# Replacements in a Minibinder for a Peptidase A2 Domain-Containing Protein

The target is a Peptidase A2 domain-containing protein from an unclassified Chloroflexota bacterium; the sequence shown may be one domain of it.

Target sequence: MTEEPNTWRVNYMLFRGHVSPVVWVHLFRDRAQAIEPAYVDSGAFYSIFDAEVAGALGLDFRRGRRVSVVSAGGQQVPLFLHTVGLQIGIFHIPAEIGFSDQLGIGFNLLGRYSVFNVLQFCFNDRDGELTVSRL

Starting binder, 87 residues: MSKLEKKLFFLLSDIAQKYMPKDEKGADIQDELMKEAKKILTEKINKLWEIEEKGGDEDEEEILEELVDEFRREVASKRWELWLKKK

Computed backbone of the complex, before any changes:
């Protein structure tokens, strides 16, 4: 019997002037895909990807489950959740990914909801290394 | 996704991660290199899908090796190109 690896290690990359836990992820749905860099962010409850990414997956992003998030200015902004396949390193999970056209900060966030409860993330800023483990 | 597609994405994303700049010397090419790496990675996954859709008896290891080699060469070439433009 062959056991699946439980741990994956990956180096940070330079992002907006700082070495940061930004990694490549593969989102997929049927025969549609989107490959994106994403910032692994324990401070974000929902994963937030640009609405264009939903288009690449063949999704009408507004048809997802609507939740409200609060911007820095206190405004409530809609986020639309869809369940898609997510590959990060050696791990493949179904994930609820939020899409928005109003939170365009120029990059994608991989948040806690549906992700951190199945994968454990360890951030080693000294060595610039992210460790991901299956829970 | 097929087992082969998952393996290819892992191998290519690992290479892409290693090619990304790790310090300020690379900051000027970071955004464009990320865009190009994303494009090339997507192209290689799509190429694998086309190969799988046509079927056949092709050696899976050989397919992976070829696509990985193509990706490495193309990303390295683009990184070199971008680096030269800065000088």
């Amino acid at each position: 019997m062959t056991e699946e690896p439980n741990t994956w290690r990956v180096n940070y990359m330079l992002f907006r002037g700082h070495v940061s836990p930004v990694v490549w992820v593969h989102l997929f749905r049927d025969r549609a895909q989107a490959i994106e860099p994403a910032y692994v962010d324990s401070g974000a409850f929902y994963s937030i990807f640009d609405a264009e990414v939903a288009g690449a997956l063949g999704l009408d992003f507004r048809r997802g489950r609507r939740v409200s998030v609060v911007s820095a200015g206190g405004q409530q902004v809609p986020l639309f959740l869809h369940t898609v396949g997510l590959q990060i390193g050696i791990f493949h999970i179904p994930a609820e990914i939020g899409f928005s056209d109003q939170l365009g900060i120029g990059f994608n966030l991989l948040g806690r909801y549906s992700v951190f409860n199945v994968l454990q993330f360890c951030f080693n800023d000294r060595d610039g290394e992210l460790t991901v483990s299956r829970l | 996704m097929s087992k082969l597609e998952k393996k290819l994405f892992f191998l290519l994303s690992d290479i892409a991660q290693k090619y990304m700049p790790k310090d300020e010397k690379g900051a000027d090419i970071q955004d464009e290199l990320m865009k190009e790496a994303k494009k090339i990675l997507t192209e290689k996954i799509n190429k694998l899908w086309e190969i799988e859709e046509k079927g056949g008896d092709e050696d899976e290891e050989e397919i992976l090796e070829e696509l990985v080699d193509e990706f490495r060469r193309e990303v390295a070439s683009k990184r070199w190109e971008l680096w030269l433009k800065k000088k």

Every structure and every binding outcome described here was computed, and none was measured.

## I45N

The starting design was the first parent sequence. I45 sat on the binder's second helix, where it packed against target Q33. The replacement put asparagine there, exchanging a greasy side chain for a polar amide of similar size.

Computed binding went down, by a large margin, and the parent sequence stood. The model gave no trustworthy placement for N45, so there were no new contacts to read. The lost hydrophobicity probably hurt, though one contact with Q33 hardly explains so large a drop.

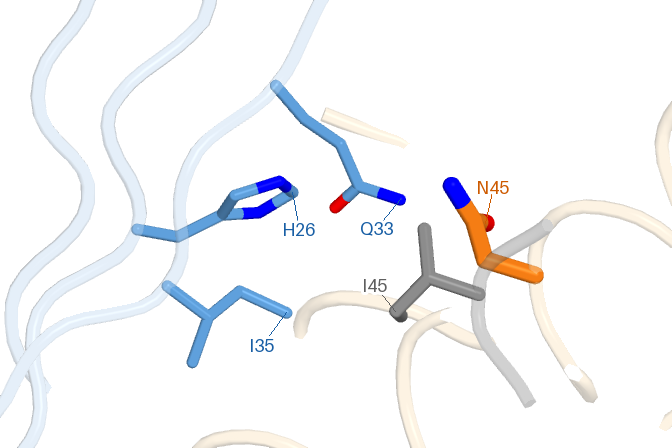
Close-up of I45N laid onto the earlier design's pose, with the old side chain gray, the new one orange and target residues H26, Q33 and I35 blue. Each close-up shows one of several predicted models, with close polar atoms joined by dashes; the text goes by what most predictions agree on, which may be fewer bonds.

## A16E, Q17I, L41R and I45T

This variant carried four replacements. On helix 1, A16 packed on target W24, while Q17 packed on V10, V23 and W24 and its side chain hydrogen-bonded to the backbone of N11 and V22. On helix 2, L41 packed on I35 and I45 on Q33.

Computed binding went far down, and the parent sequence was kept. None of the four new residues was placed reliably. A likely contributor is charge: E16 and R41 replaced nonpolar side chains that had faced hydrophobic target residues. The individual shares can't be separated.

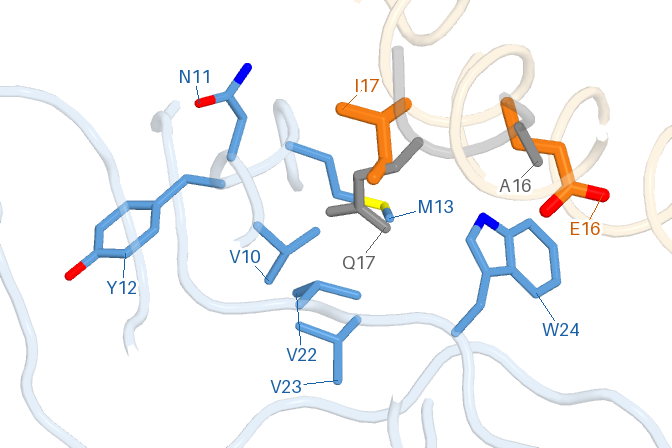
Close-up of Q17I and A16E, with target residues V10, N11, Y12, M13, V22, V23 and W24.

## A16M

Here A16 changed alone. Its small methyl side chain packed on target W24, and methionine offered a much longer, still hydrophobic one.

Computed binding dropped heavily, so alanine stayed. M16 did pack on W24, but its neighbors paid: S13 and A37 lost their contacts with W24, and Q17 lost V23. The probable reason is size, with the longer side chain crowding out residues that had shared the tryptophan.

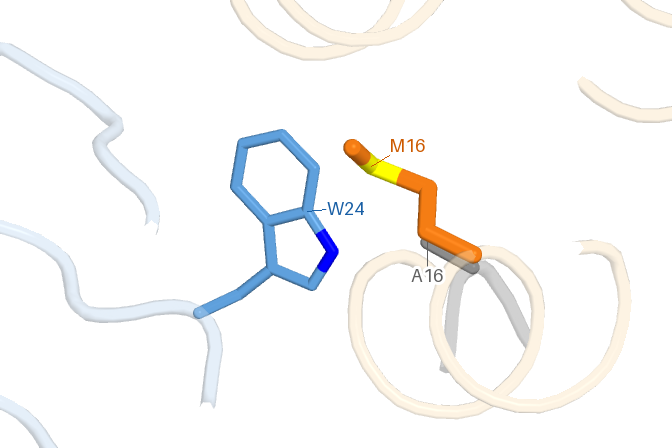
Close-up of A16M beside target residue W24.

## F9W, Q17E, K38E and I45N

F9, on helix 1, packed on target W24, V25, H26, I35 and Q87. Q17 had the contacts already described. K38, on helix 2, packed on W24 and formed a salt bridge with target E36, and I45 touched Q33. The variant replaced all four.

Computed binding fell a long way, and the parent sequence remained. The new side chains had no dependable positions. K38E probably hurt by setting a negative charge near target E36 where a positive one had been. I45N had already been costly alone, so the other three can't be judged from this result.

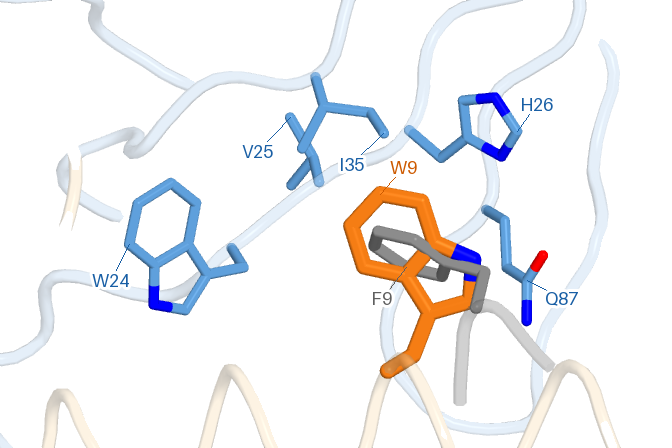
Close-up of F9W laid onto the earlier design's pose, with target residues W24, V25, H26, I35 and Q87.

## F9D, M20K, A37L and N46A

F9 came up again, this time with aspartate. M20, in the loop between the helices, packed on target M13; A37, on helix 2, packed on W24; and N46, further along that helix, hydrogen-bonded to Q33.

Computed binding was sharply reduced, and nothing was carried forward. The interface couldn't be modelled with confidence. Two charged side chains, D9 and K20, had replaced hydrophobic ones, which is a plausible cause, but the variant doesn't divide the blame.

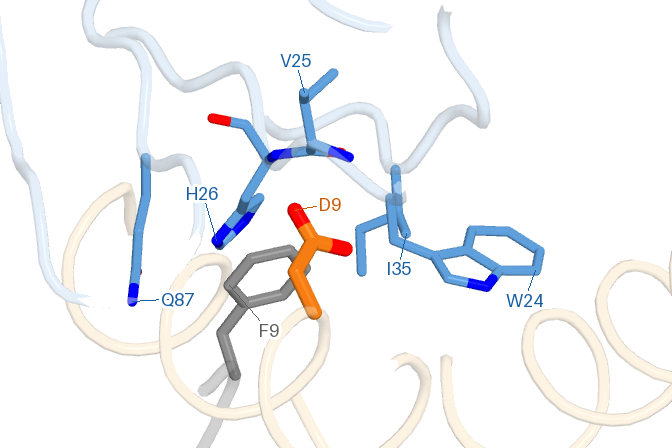
Close-up of F9D laid onto the earlier design's pose, with target residues W24, V25, H26, I35 and Q87.

## F9Y, Q17Y, A27V and M34F

F9 and Q17 both became tyrosine. On helix 2, A27 had only grazed target L14, while M34 packed on M13 and P37; these became valine and phenylalanine.

Computed binding went down steeply, and the parent sequence held its place. Again, no contacts could be assigned with confidence. All four side chains had grown, so crowding is a reasonable suspicion, but no more than that.

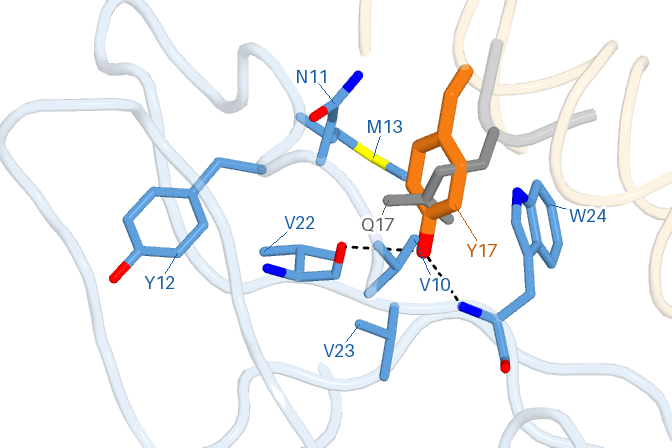
Close-up of Q17Y, with target residues V10, N11, Y12, M13, V22, V23 and W24.

## F9L, F10P, M34Q and N46F

Beside F9 on helix 1, F10 packed on target W8, G89 and I90. This variant gave those two positions leucine and proline, and turned M34 into glutamine and N46 into phenylalanine.

The result was a large fall in computed binding, leaving the parent sequence unchanged. The four new residues had no reliable pose. Proline inside a helix is a likely culprit, since it disrupts the helix's regular hydrogen bonding. The other three replacements remain unresolved.

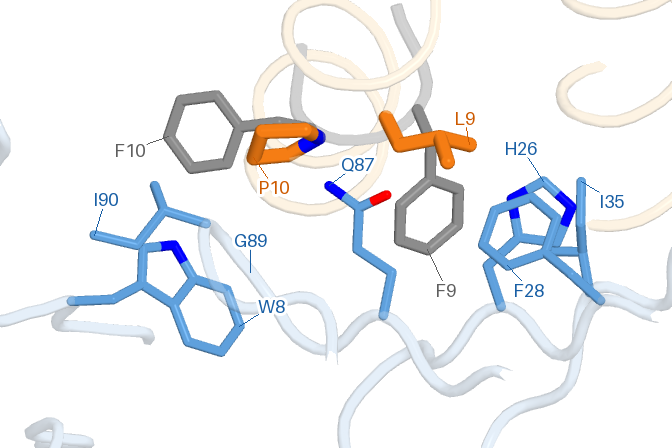
Close-up of F9L and F10P, with target residues W8, H26, F28, I35, Q87, G89 and I90.

## E53D

E53 lay far along helix 2, just brushing target R31. Aspartate kept the negative charge on a shorter side chain.

Computed binding was essentially level, and the parent sequence stayed in use. D53 was modelled in a salt bridge with R31, yet that brought no visible gain. The charge was the same before and after, which may be why so little changed.

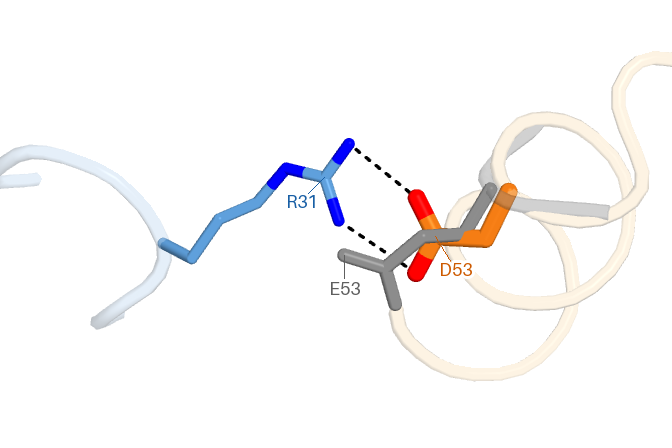
Close-up of E53D beside target residue R31.

## E5L, F9L, Q17D and G26Q

E5, on helix 1, had no steady target contact, and G26, at the start of helix 2, barely met L14. F9 and Q17 were the well-connected pair. All four were replaced together.

Computed binding plunged, and the parent sequence was retained. No new contact could be trusted. Q17D introduced a negative charge and a shorter side chain where glutamine had reached two backbone sites, so lost hydrogen bonds may be part of the cause.

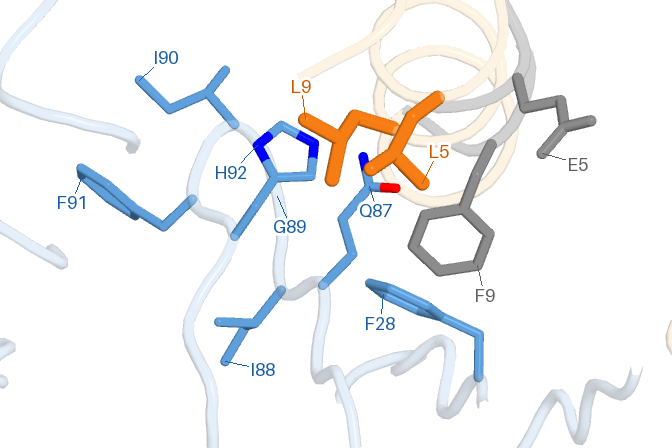
Close-up of F9L and E5L laid onto the earlier design's pose, with target residues F28, Q87, I88, G89, I90, F91 and H92.

## F10L, Q17V, P21V and K22E

P21 and K22 belonged to the loop between the helices. P21 packed on target L14 and shared a backbone-to-backbone hydrogen bond with it; K22 packed on Y12. They changed along with F10 and Q17.

Computed binding went down plainly, though less than in the heaviest losses, and the parent sequence stood. L10 kept G89 and I90 but not W8. V17 packed on V10, N11 and M13, V21 made only faint contacts, and E22 made none that lasted. M20 took over the backbone hydrogen bond with L14. Valine can't form side-chain hydrogen bonds, so losing Q17's pair probably contributed.

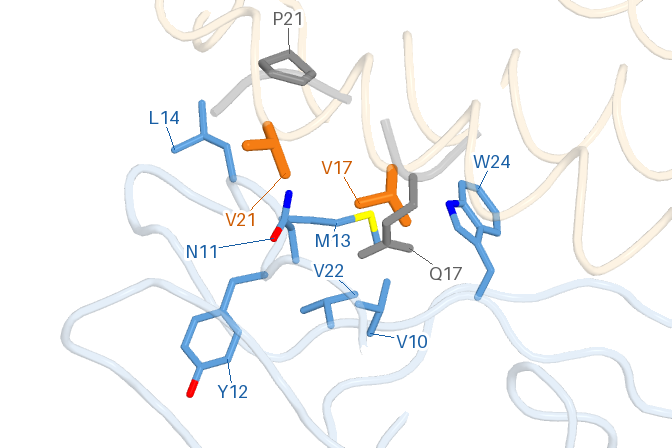
Close-up of Q17V and P21V, with target residues V10, N11, Y12, M13, L14, V22 and W24.

## F9N

Now F9 was replaced on its own. Asparagine is smaller and polar, and the aromatic ring it displaced had covered W24, V25, H26, I35 and Q87.

Computed binding held about steady, and phenylalanine was kept. N9 packed on H26 and Q87, and its side chain hydrogen-bonded to H26, Q33 and Q87. Nearby, I45 let go of Q33 and S13 of W24, while S13 gained a hydrogen bond to H26. The new polar contacts probably made up for the lost hydrophobic ones.

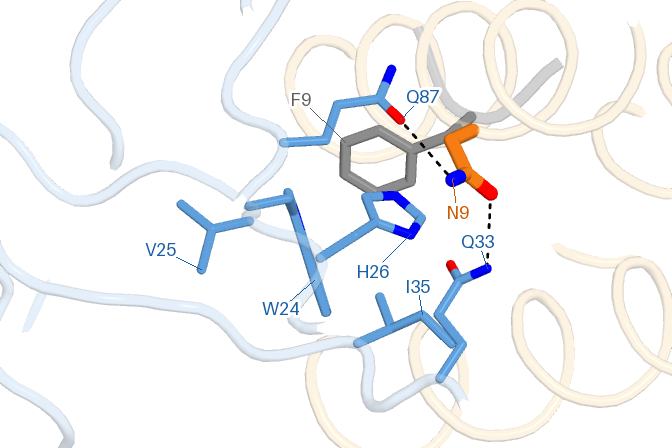
Close-up of F9N, with target residues W24, V25, H26, Q33, I35 and Q87.

## L41M

L41, on helix 2, packed on target I35. Methionine kept the position hydrophobic but made the side chain longer and more flexible.

Computed binding went up, and M41 was carried forward into a new parent sequence. M41 packed on I35 and also on W24. The extra hydrophobic contact is the likely reason.

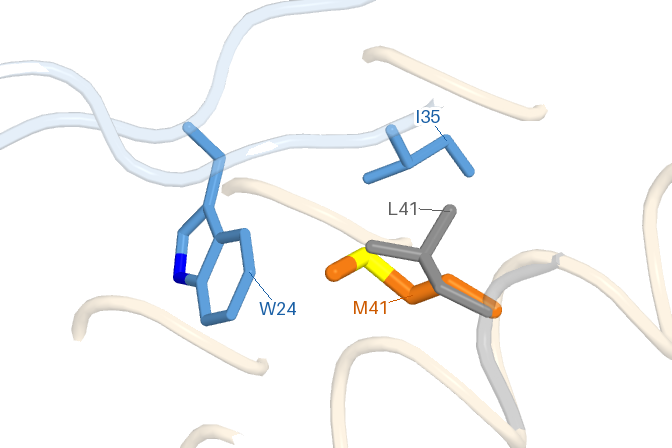
Close-up of L41M, with target residues W24 and I35.

## M1A

M1, at the binder's start, packed on target H26 and F28. Alanine cut that side chain down to a methyl group.

Computed binding barely moved, so the parent sequence kept its methionine. A1 still met F28 but lost H26, and M34 lost a contact with F15. This end of the binder apparently contributed little that a smaller hydrophobic residue couldn't supply.

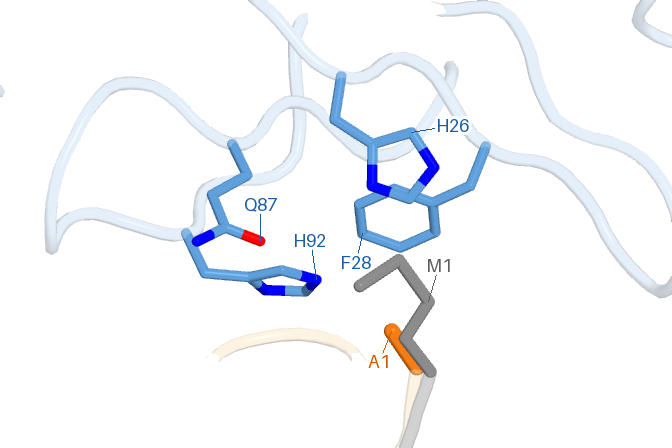
Close-up of M1A, with target residues H26, F28, Q87 and H92.

## F9I, Q30N, A37K and K38Y

Q30, on helix 2, packed on target L14, and its side chain hydrogen-bonded to the backbone there. It became asparagine, while F9, A37 and K38 became isoleucine, lysine and tyrosine.

Computed binding went far down, and the four replacements were dropped. The binder settled into a different pose. N30 reached V10, N11 and M13, with side-chain hydrogen bonds to the backbone of N11 and V22. Y38 packed on W24, H26 and I35, I9 met only F28, and K37 had no steady contact. K38Y removed the positive charge that had paired with target E36, one probable loss among several.

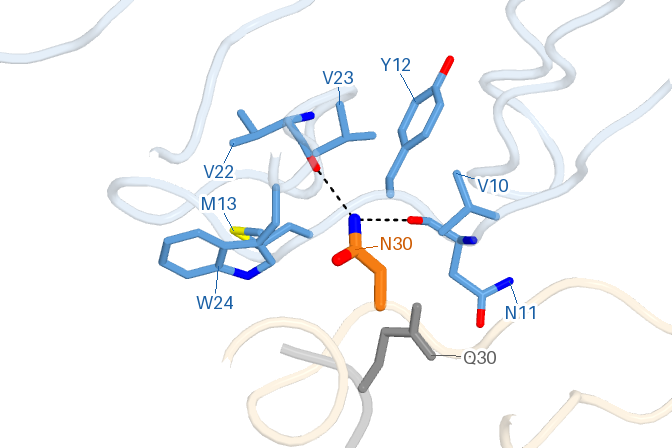
Close-up of Q30N with the old binder laid onto the new pose, showing target residues V10, N11, Y12, M13, V22, V23 and W24.

## F10Y

F10 packed on target W8, G89 and I90. Tyrosine kept the aromatic ring and added a hydroxyl group.

Computed binding stayed much the same, and the parent sequence retained phenylalanine. Y10 still packed on G89 and I90, though not on W8. The preserved ring probably accounts for the small effect.

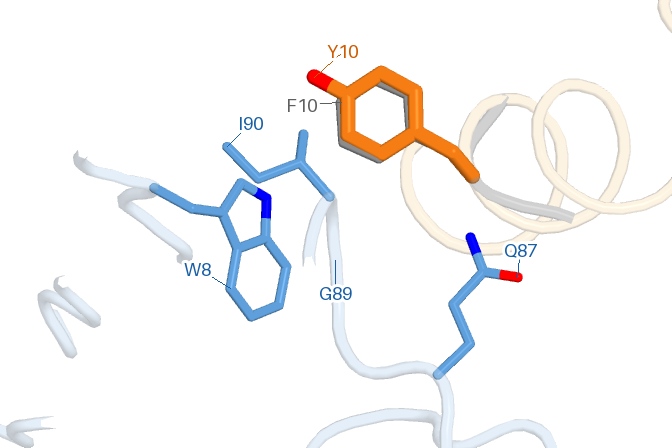
Close-up of F10Y, with target residues W8, Q87, G89 and I90.

## K22R

In the current parent sequence, K22 made only light contacts with target N11, Y12, M13, L14 and V19. Arginine preserved its positive charge on a bulkier side chain.

Computed binding was nearly unchanged, and lysine stayed. R22 packed on N11. Like charge for like charge is the simplest explanation for the flat result.

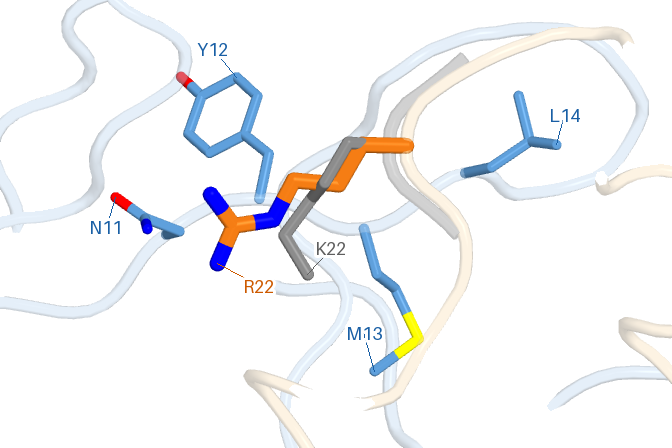
Close-up of K22R, with target residues N11, Y12, M13 and L14.

## K6H, K22R, D31E and M34I

K6, on helix 1, packed on target H92 and made a backbone hydrogen bond to Q87. K22 was the loop residue just discussed, D31 on helix 2 had no steady target contact, and M34 packed on M13, F15 and P37.

Computed binding rose, and all four replacements joined M41 in the parent sequence. H6 packed on F28, Q87 and H92, kept the backbone hydrogen bond and added one from its side chain to Q87. R22 now hydrogen-bonded to the backbone of Y12 and G128. I34 packed on W24 and P37, and E31 still touched nothing steadily. The added polar contacts probably helped, but the gain belongs to the set: only K22R had been tried alone, with little effect.

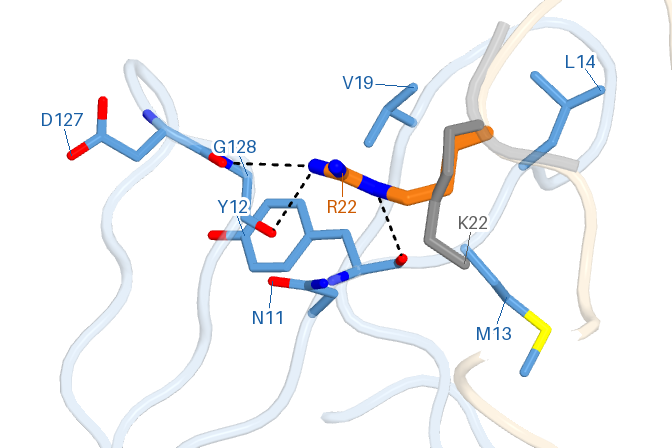
Close-up of K22R, with target residues N11, Y12, M13, L14, V19, D127 and G128.

## F9M, F10L, A16I and P21V

The last group replaced F9 and F10 with methionine and leucine, the W24-facing A16 with isoleucine, and P21, with its backbone hydrogen bond to L14, with valine.

Computed binding went down by a wide margin, and the parent sequence survived intact. M9 held H26, I35 and Q87 but lost W24 and V25. L10 kept its partners, and I16 still packed on W24. However, Q17 lost V23 and W24, and H6 lost F28. Bulk at position 16 may again have crowded its neighbors, though three other changes came with it.

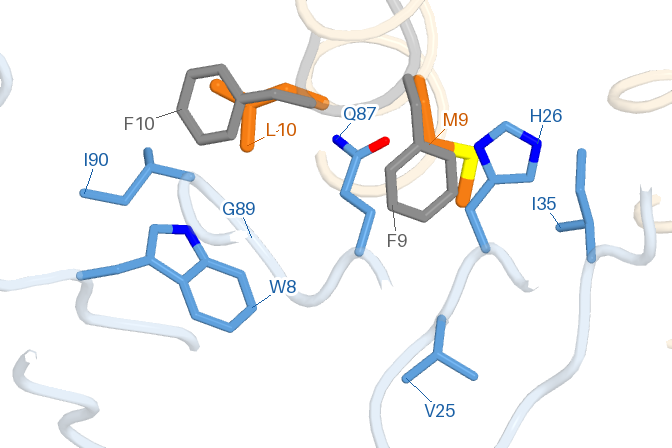
Close-up of F9M and F10L, with target residues W8, V25, H26, I35, Q87, G89 and I90.

## M20Q

M20, in the loop, packed on target M13 and W24. Glutamine has a similar length but carries a polar amide.

Computed binding dropped far, and methionine stayed. Q20 packed on N11 and M13 and hydrogen-bonded to N11's backbone, but W24 was lost. So were Q17's packing on V23 and the hydrogen bonds from R22 to Y12 and from Q30 to L14. The lost hydrophobic contact, and the neighbors' losses with it, probably outweighed one new hydrogen bond.

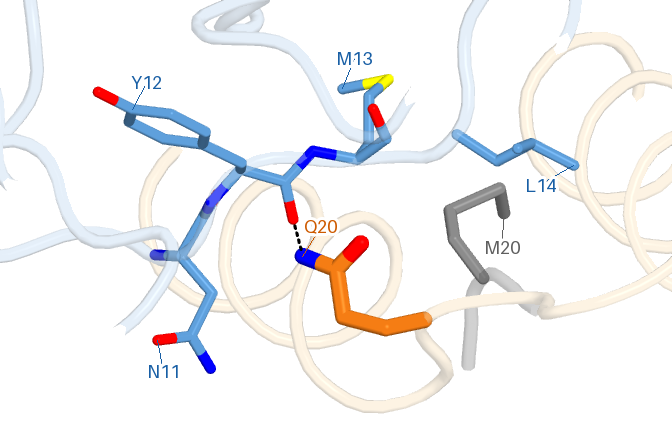
Close-up of M20Q with the old binder laid onto the new pose, showing target residues N11, Y12, M13 and L14.

## The Final Design

The best design overall was the parent sequence left standing here: the start plus K6H, K22R, D31E, M34I and L41M. Its computed binding was better than the starting design's, and its interface was modelled with confidence.

Final binder: MSKLEHKLFFLLSDIAQKYMPRDEKGADIQEELIKEAKKIMTEKINKLWEIEEKGGDEDEEEILEELVDEFRREVASKRWELWLKKK

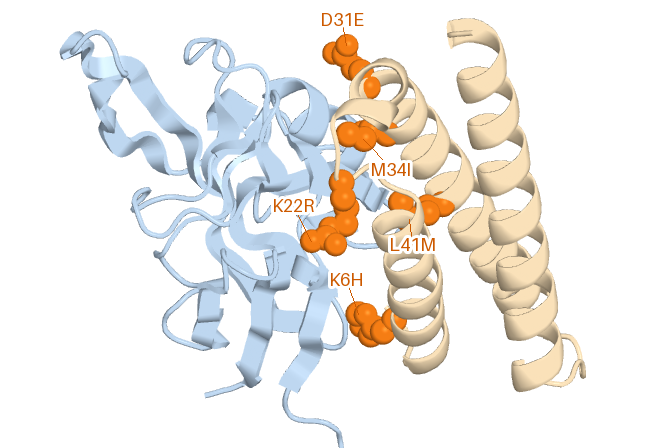
The whole final complex, with the target pale blue, the binder pale orange and the side chains that differ from the start shown as orange spheres.

## What This Target Wants from a Binder

The predictions favor a hydrophobic patch centered on target W24, ringed by polar contacts. Position 41 suits a long, flexible hydrophobic side chain, and M41 is the clearest single improvement. Position 20 also favors methionine over glutamine. Position 16 favors alanine: methionine alone was costly, and the groups containing glutamate or isoleucine fared badly too. At position 45, isoleucine is favored over asparagine.

Position 9 is more forgiving than its many contacts suggest. Asparagine alone matched phenylalanine, so an aromatic ring isn't essential, and the failures of other residues there all came in groups. Position 10 accepts phenylalanine or tyrosine; leucine and proline appeared only in losing groups.

Around the patch, Q17 is best kept for its hydrogen bonds to the backbone of N11 and V22. Five substitutes all accompanied losses, though none was tested alone. A positive charge at 38 suits target E36, with the same caution. H6, R22 and I34 are worth keeping as a set, since their separate values are mostly unknown. Positions 1 and 53 tolerated modest changes.

The things to avoid, on these predictions, are extra bulk at position 16, polar replacements at 20 and 45, and the assumption that a new contact always pays: D53 gained a salt bridge and Q20 a hydrogen bond, and neither raised computed binding.